Mutations in a nanobody designed against a putative Frankia transcriptional regulator

The target is a putative transcriptional regulator from Frankia: MSRKNAHHHGEAASESDADSAAGVQRVRERLRAIRQLRGLTQQQVADRCGLTRTAVTDLESGRRRDISLGQALIIASALDVDLGRLLDPEPLDIVLARVQ

The starting nanobody, numbered sequentially along its chain, is: QVQLVESGGGLVQPRGSLRLSCAASGFTFSDYNYSWYRQAPGKEREMVSTIYPNIGLTNYSDSVKGRFTISRDNAKNTVYLHMNSLKPEDTAVYYCNAFNRYSNPWGQGTQVTVSS

A model of the two together, with the target as the first chain:
């Protein structure tokens, strides 16, 4: 009984993980693209955020699969971009045109 | 054009306190984020603290957390670094930095020396 409920819960958790992963992937791609647009190195972003350079490289490369809300806020501020741009569902090239 | 002038540096005894000021001029103060960096002799410049006025966030390096506080006074266009519980390893030239998407100006720095 409880194992069957866990199995259904596991399926729902698996779909929730996939949705979360897609959102994190969008943020990662935008972080990297906007940093490059602004001409900033990973070290410069790390300095502004109080993160290590390794933490920034791991976030951009996908080695670290999750980004906390606090990190997203700090990084968006370090890039001088609204947090909503990191989550914007528009294609990347449209988002980049808007943050210029 | 943005100009940043640091002041308040000096010689202080261990466990003492000091307040640095960074007076900003030539721009709209709220258009920028502000950082303090420091550079000790023979070491690379390192971030100490950053304030993001528009979102109300502050950030600190691990080496100063709990001892230093960054703050701002919008009426005076000034950023402060309150330094408490000072240690000899805090000895450095402290630099004020402002940044946004368009510019990244630096001040000339102010010397802080904590006697050993």
């Amino acid at each position: 009984m409880s194992r069957k409920n866990a199995h259904h819960h596991g399926e729902a958790a698996s779909e929730s993980d996939a949705d979360s992963a897609a959102g994190v992937q969008r943020v990662r791609e935008r972080l990297r693209a906007i940093r490059q647009l602004r001409g900033l190195t990973q070290q410069q972003v790390a300095d502004r955020c109080g993160l290590t350079r390794t933490a920034v490289t791991d976030l951009e490369s996908g080695r670290r699969r999750d980004i906390s809300l606090g990190q997203a806020l700090i990084i968006a501020s370090a890039l001088d971009v609204d947090l909503g741009r990191l989550l914007d569902p528009e294609p990347l090239d449209i988002v980049l045109a808007r943050v210029q | 054009q943005v100009q940043l002038v640091e002041s308040g540096g000096g010689l202080v005894q261990p466990r003492g306190s000091l307040r640095l000021s960074c007076a900003a001029s030539g721009f709209t103060f709220s258009d920028y984020n502000y950082s303090w960096y420091r550079q000790a002799p023979g070491k690379e410049r390192e971030m100490v603290s950053t304030i993001y006025p528009n979102i109300g966030l502050t950030n600190y390096s691990d080496s100063v957390k709990g001892r230093f506080t960054i703050s701002r006074d919008n009426a005076k266009n000034t950023v402060y670094l309150h330094m408490n519980s000072l240690k000899p390893e805090d000895t450095a030239v402290y630099y004020c930095n402002a940044f946004n998407r368009y510019s990244n100006p630096w001040g000339q720095g102010t010397q802080v020396t904590v006697s050993s």

All structures here are computed models of target and binder, and every binding outcome is a prediction drawn from them, not a measurement.

The first variant carries L57→M in CDR2 of the binder, and the verdict is a predicted gain. L57 rests against target I74 alone, whereas M57 also reaches target L73, and binder I55 comes into contact with I74. The longer, more flexible methionine probably fits this hydrophobic stretch of helix better. The variant becomes the parent, the design on which further mutations are made.

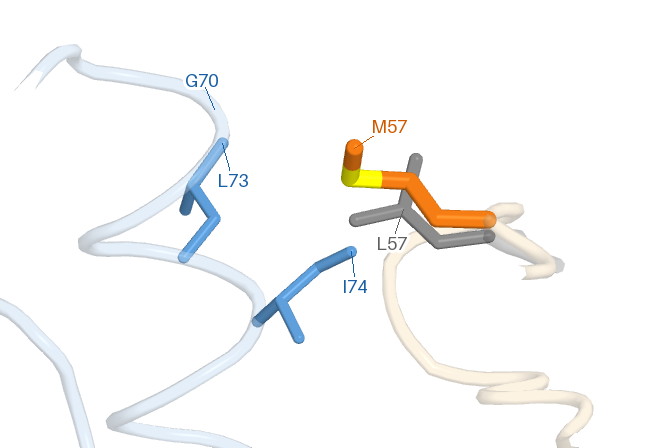
L57→M beside target G70, L73 and I74, with the old side chain in gray, the new one in orange and target residues in blue. Each close-up shows one of several predicted models, with close polar atoms joined by dashes; the discussion ignores those that don't recur across predictions.

P53→S, also in CDR2, is probably a neutral change for predicted binding. Neither proline nor serine keeps a steady contact with the target. Nearby, binder Y52 loses its contact with target A78, and binder N59 loses a hydrogen bond to the backbone of target R48, at no evident cost. The parent is kept.

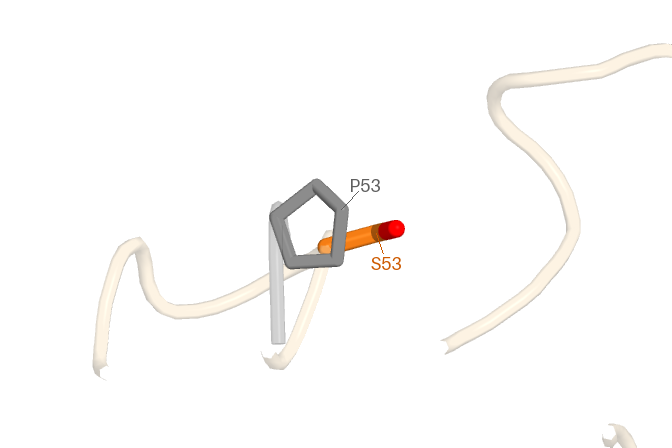
P53→S, with no target residue near enough to be drawn.

Introduced together, N33→Y and R101→A give a predicted affinity that is severely compromised. In the parent, N33 of CDR1 hydrogen-bonds to the backbone of target S77. R101 of CDR3 forms a salt bridge and hydrogen bonds with target D80 and bonds to the backbone of target V99, although it lies against the like-charged target R38. The variant cannot be placed on the target with confidence. Alanine cannot supply the salt bridge and tyrosine may crowd S77, so either could be responsible.

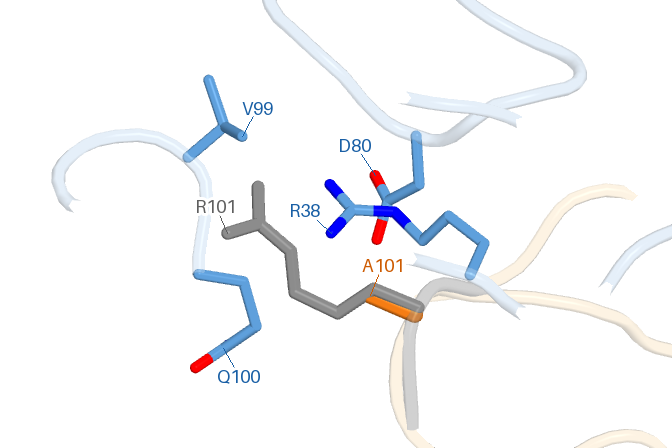
R101→A laid onto the parent's pose, with target R38, D80, V99 and Q100.

The verdict on F99→D with R101→S, both in CDR3, is sharply reduced binding in the model. Binder F99 sits against target R48 and A78 in the parent, and the variant has no reliable docked position. Aspartate might in principle pair with R48, but it gives up the ring's nonpolar surface, while serine removes the charge that pairs with target D80. The two effects cannot be separated.

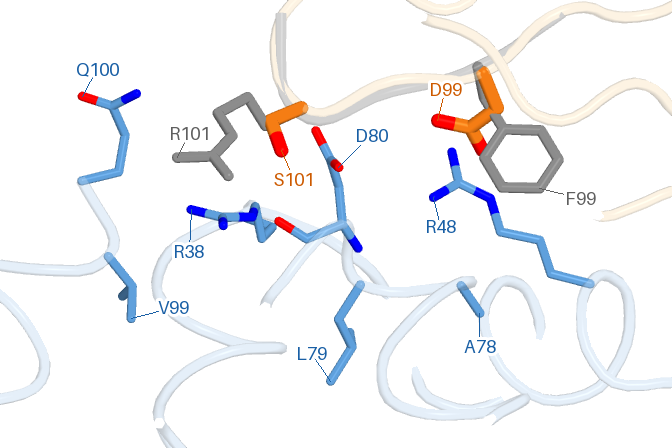
F99→D and R101→S laid onto the parent's pose, among target residues including R38, R48, A78 and D80.

If Y52→D with F99→G is tested, it should come out far behind the parent. Y52 in CDR2 covers target I74, S77 and A78 and hydrogen-bonds to the backbone of target R48, while binder F99 also meets R48 and A78. No convincing complex emerges for the variant. Taking both aromatic rings away from these helices probably removes much of the buried surface.

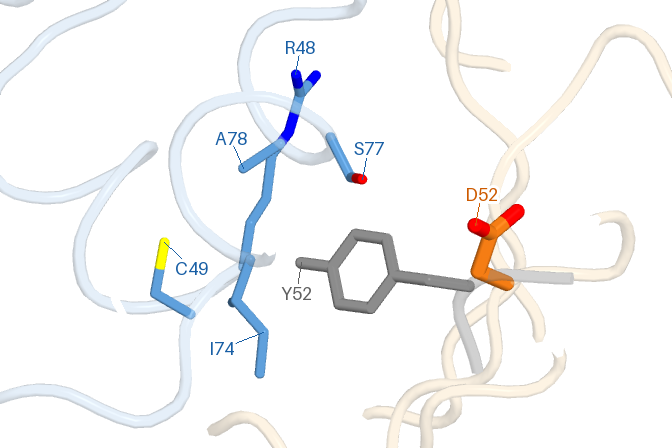
Y52→D laid onto the parent's pose, with target R48, C49, I74, S77 and A78.

Consider T50→Q with R101→Y, a pair predicted to worsen binding greatly. T50 in CDR2 only grazes target R48, whereas binder R101 is closely engaged with target D80. The variant's binding mode is left uncertain. Tyrosine offers bulk without a positive charge, and glutamine may be too long for the space beside R48. Each replacement of R101 has fared poorly, but always alongside a second mutation.

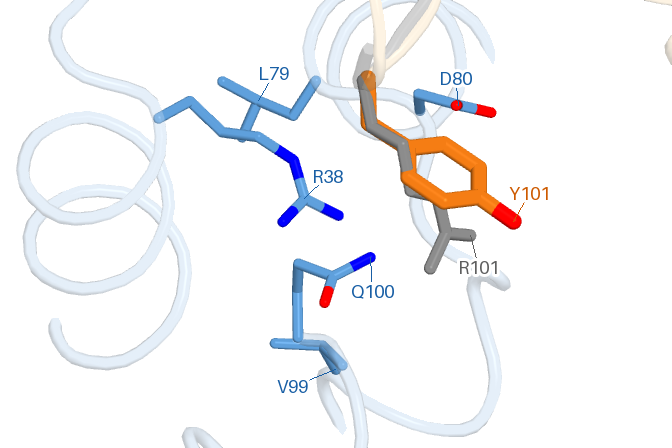
R101→Y laid onto the parent's pose, with target R38, L79, D80, V99 and Q100.

The next variant carries Y52→S and N104→M, and the verdict is a large predicted loss. N104 in CDR3 makes only glancing contact with target R48, so it has less to lose than binder Y52. Serine keeps a hydroxyl but is probably too short to cover target I74 or reach the R48 backbone. The model gives no dependable pose, and a cost from methionine cannot be excluded.

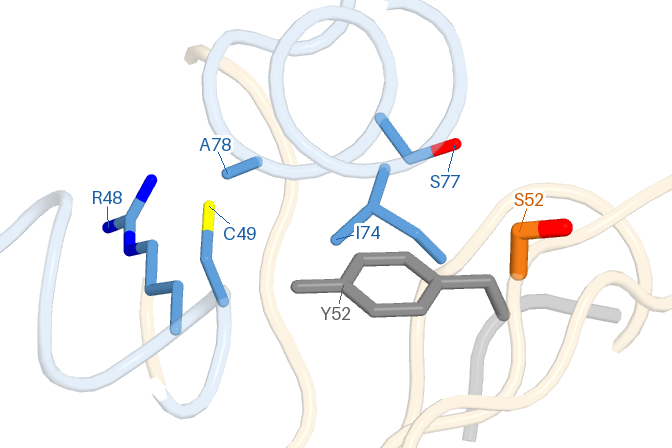
Y52→S with target R48, C49, I74, S77 and A78.

N33→R with T50→E probably makes a much worse binder, according to the model. Both mutations put long, charged side chains where compact ones meet the target, binder N33 at the S77 backbone and binder T50 at the edge of R48. Target D80 and R48 offer opposite charges nearby, yet no well-defined complex results. Lack of room or the cost of burying a charge may explain this.

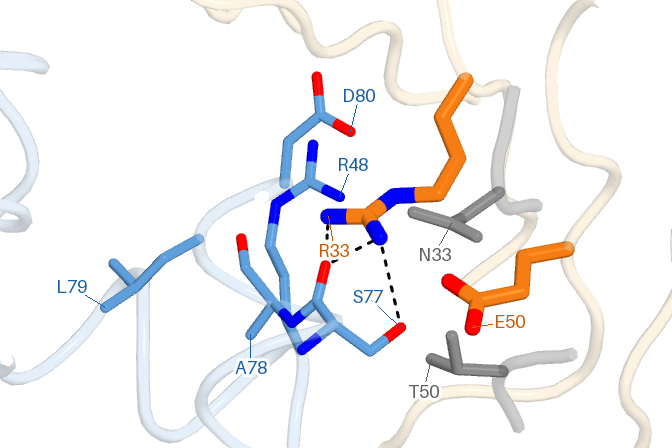
N33→R and T50→E with target R48, S77, A78, L79 and D80.

Introduced into the binder, P53→S and N104→E give an improved predicted affinity. Where N104 only brushes target R48, E104 forms a salt bridge with it, and S53 again has no steady contact. Binder Y52 trades its contact with target A78 for one with R48, and binder N59 loses its bond to the R48 backbone. Because P53→S alone is neutral in the same parent, the gain most likely comes from the new charge pair. Both mutations are carried forward.

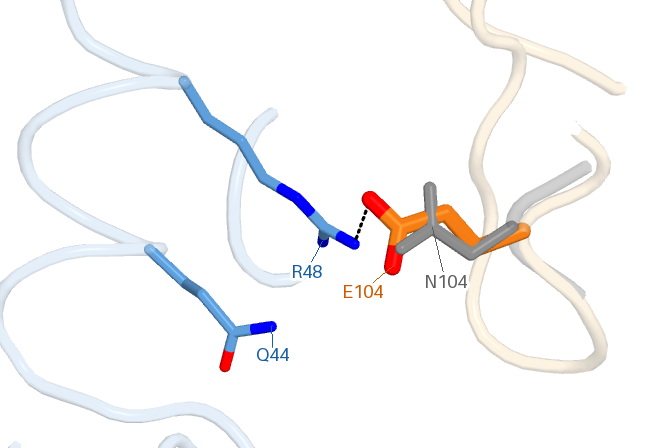
N104→E with target Q44 and R48.

The verdict on F99→W with N100→T in CDR3 is improved predicted binding. W99 keeps the contacts with target R48 and A78 and adds hydrogen bonding to the backbone of target S77 and A78. T100, like N100, only skims target D80. Binder R101 loses its salt bridge with D80 and a hydrogen bond to that residue's backbone. The indole, which combines a larger ring with an NH donor, is a plausible source of the gain, although neither mutation is tested alone. This variant becomes the parent.

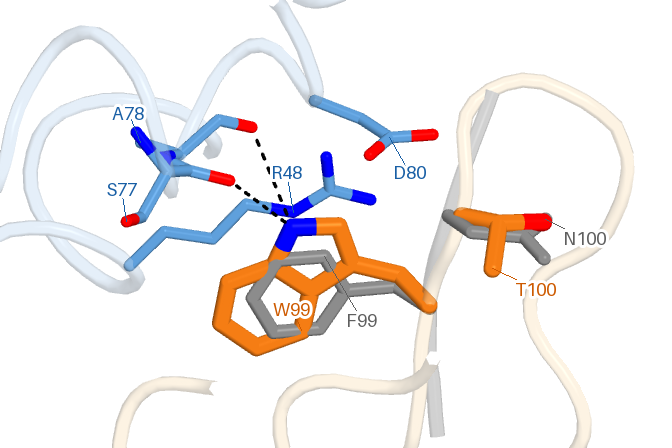
F99→W and N100→T with target R48, S77, A78 and D80.

If Y52→R with I55→L is tested, it is expected to fall far behind the parent. Binder Y52 now lies against target R48, I74 and S77, and I55 of CDR2 against target L73 and I74. The variant finds no trustworthy placement. Arginine would bring a positive charge close to R48 and to a nonpolar patch, and even the altered branching of leucine could disturb the fit.

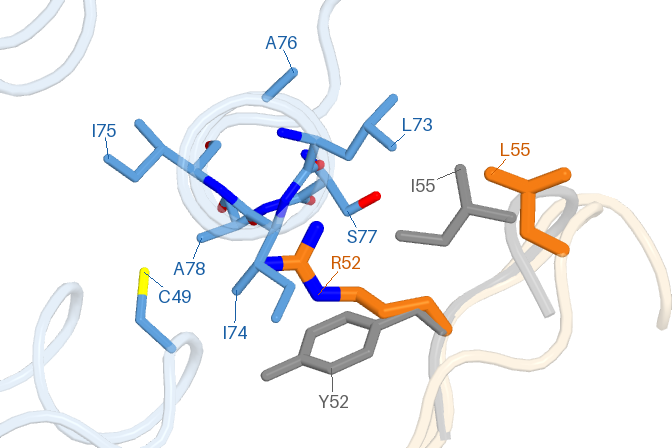
Y52→R and I55→L laid onto the parent's pose, among target residues including L73, I74, S77 and A78.

Consider W99→F with E104→S, which the model expects to weaken binding greatly. F99 still meets target R48 and A78, but its ring cannot hydrogen-bond to the target backbone, and S104 scarcely reaches R48, so that salt bridge disappears. Binder R101 regains its salt bridge and hydrogen bond with target D80, which evidently does not compensate. The result supports the joint value of W99 and E104.

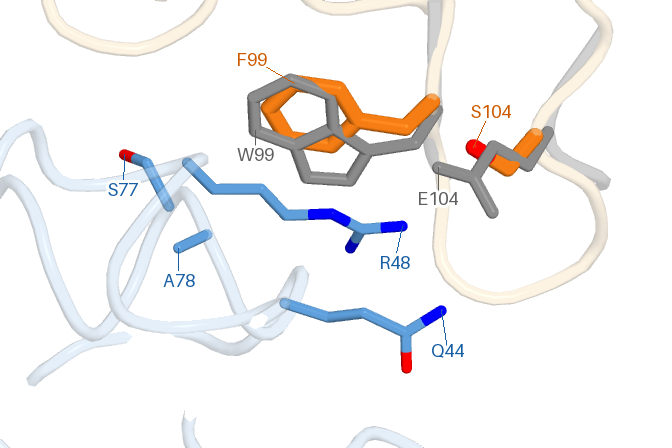
W99→F and E104→S with target Q44, R48, S77 and A78.

For Y52→F with T100→M, the verdict is a large predicted loss. F52 stays on target I74 and S77 but loses both the hydrogen bond and the packing with target R48. M100 settles against target D80 and binder Y102 against target R38, while binder N33 loses its bond to S77 and binder R101 its packing with D80. The tyrosine hydroxyl probably matters, though methionine may also displace its neighbours.

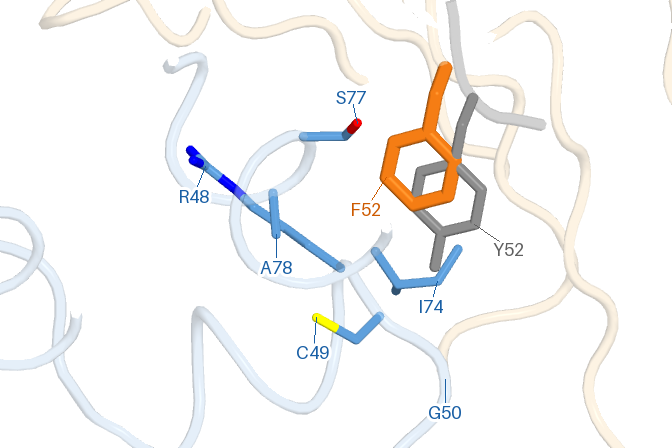
Y52→F with target R48, C49, G50, I74, S77 and A78.

S53→I with M57→N is predicted to make a much worse binder. I53 has no more contact than serine does, and N57 still touches target I74. However, binder I55 leaves target L73 and I74, and binder N33 loses its bond to target S77. New contacts from binder Y37 to target D47 and from binder N59 to target R48 and C49 do not make up the difference. Either mutation may shift CDR2 away from the hydrophobic patch.

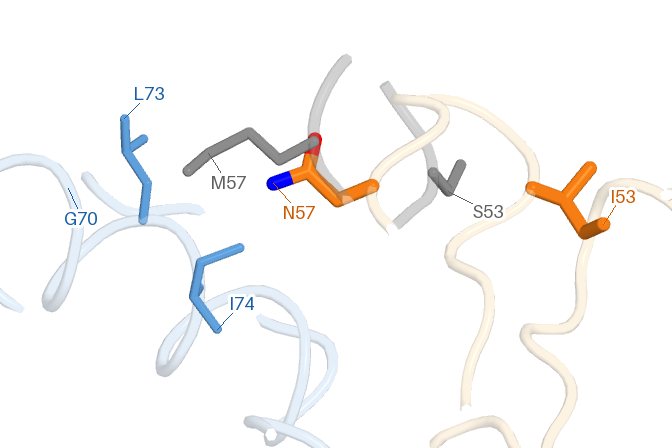
M57→N and S53→I with target G70, L73 and I74.

Introduced into CDR1, Y32→F gives a predicted affinity that is essentially conserved. Neither ring holds a lasting contact with the target, so this hydroxyl appears to contribute little to the interface. The parent keeps Y32.

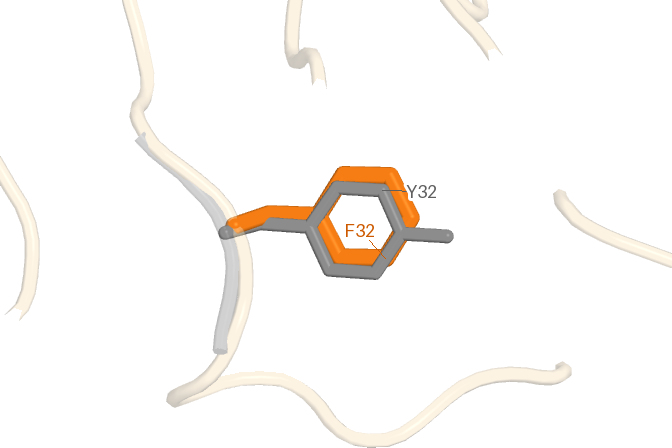
Y32→F, with no target residue close enough to appear.

The verdict on N33→F with T100→A is greatly reduced binding in the prediction. Binder N33 hydrogen-bonds to the backbone of target S77, while binder T100 is only marginally in touch with target D80. The variant's position on the target is unresolved. The phenylalanine side chain cannot make that bond and may not fit, consistent with the tyrosine and arginine variants at position 33, although each also carries a second mutation.

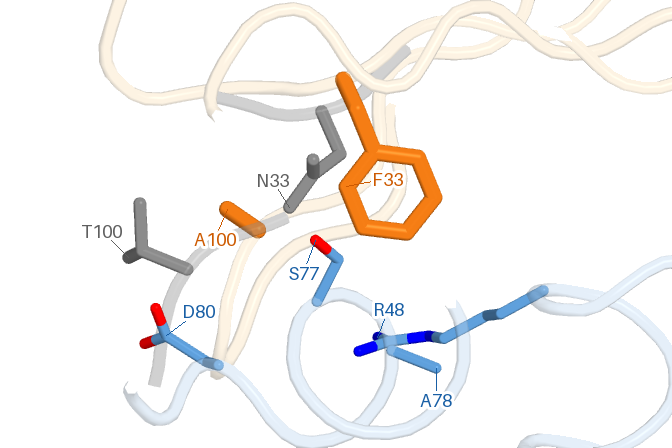
N33→F and T100→A with target R48, S77, A78 and D80.

If T58→S is tested, it should come out about level with the parent. This CDR2 position lies between binder M57 and N59, which both meet the target, but has no steady contact with either side chain. Removing its methyl group appears to matter little, and the mutation is not retained.

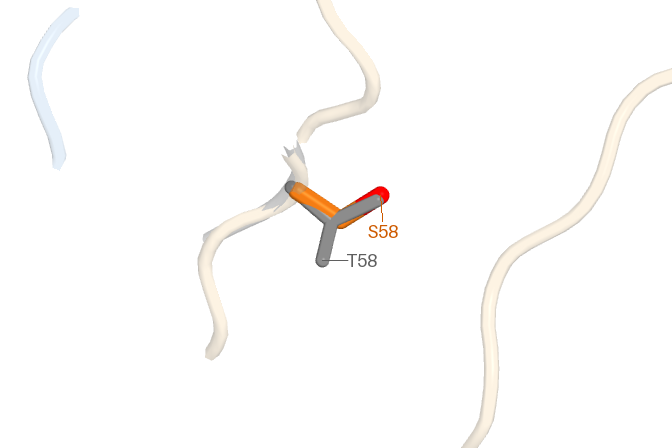
T58→S, with no target residue within drawing range.

The best design is the variant that introduces F99→W and N100→T, which also inherits L57→M, P53→S and N104→E. It is predicted to bind far better than the starting nanobody, and its interface is modelled with moderate confidence.

Its sequence is: QVQLVESGGGLVQPRGSLRLSCAASGFTFSDYNYSWYRQAPGKEREMVSTIYSNIGMTNYSDSVKGRFTISRDNAKNTVYLHMNSLKPEDTAVYYCNAWTRYSEPWGQGTQVTVSS

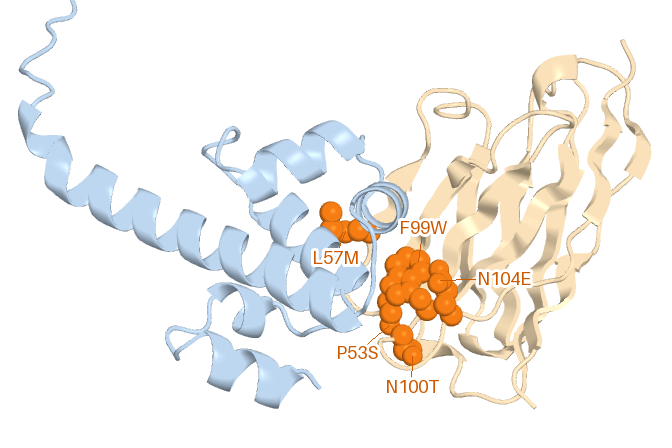
The whole final complex, with the target in pale blue, the binder in pale orange and side chains that differ from the start as orange spheres.

The predictions favor a binder that surrounds target R48 and covers the target helix from L73 to A78. Aromatic side chains that can also donate a hydrogen bond suit the centre: binder Y52 bonds to the R48 backbone, and binder W99 to the backbone of S77 and A78. An acidic residue at binder position 104 pairs with R48, and hydrophobic I55 and M57 of the binder cover the patch at target L73 and I74.

Around this core, the predictions favor keeping the binder's compact, polar N33 by target S77 and its R101 by target D80, although the evidence for both comes from paired mutations. Binder Y37 and M47 rest on target D47 and binder N59 bonds to the backbone of target C49, but none of these is varied. Binder positions 32, 53 and 58 tolerate the modest single changes tried. The changes to avoid are those found in the poorest variants: replacing Y52, removing the ring at 99 or the arginine at 101, enlarging 33 or 50, and exchanging M57 or E104 for a small polar residue.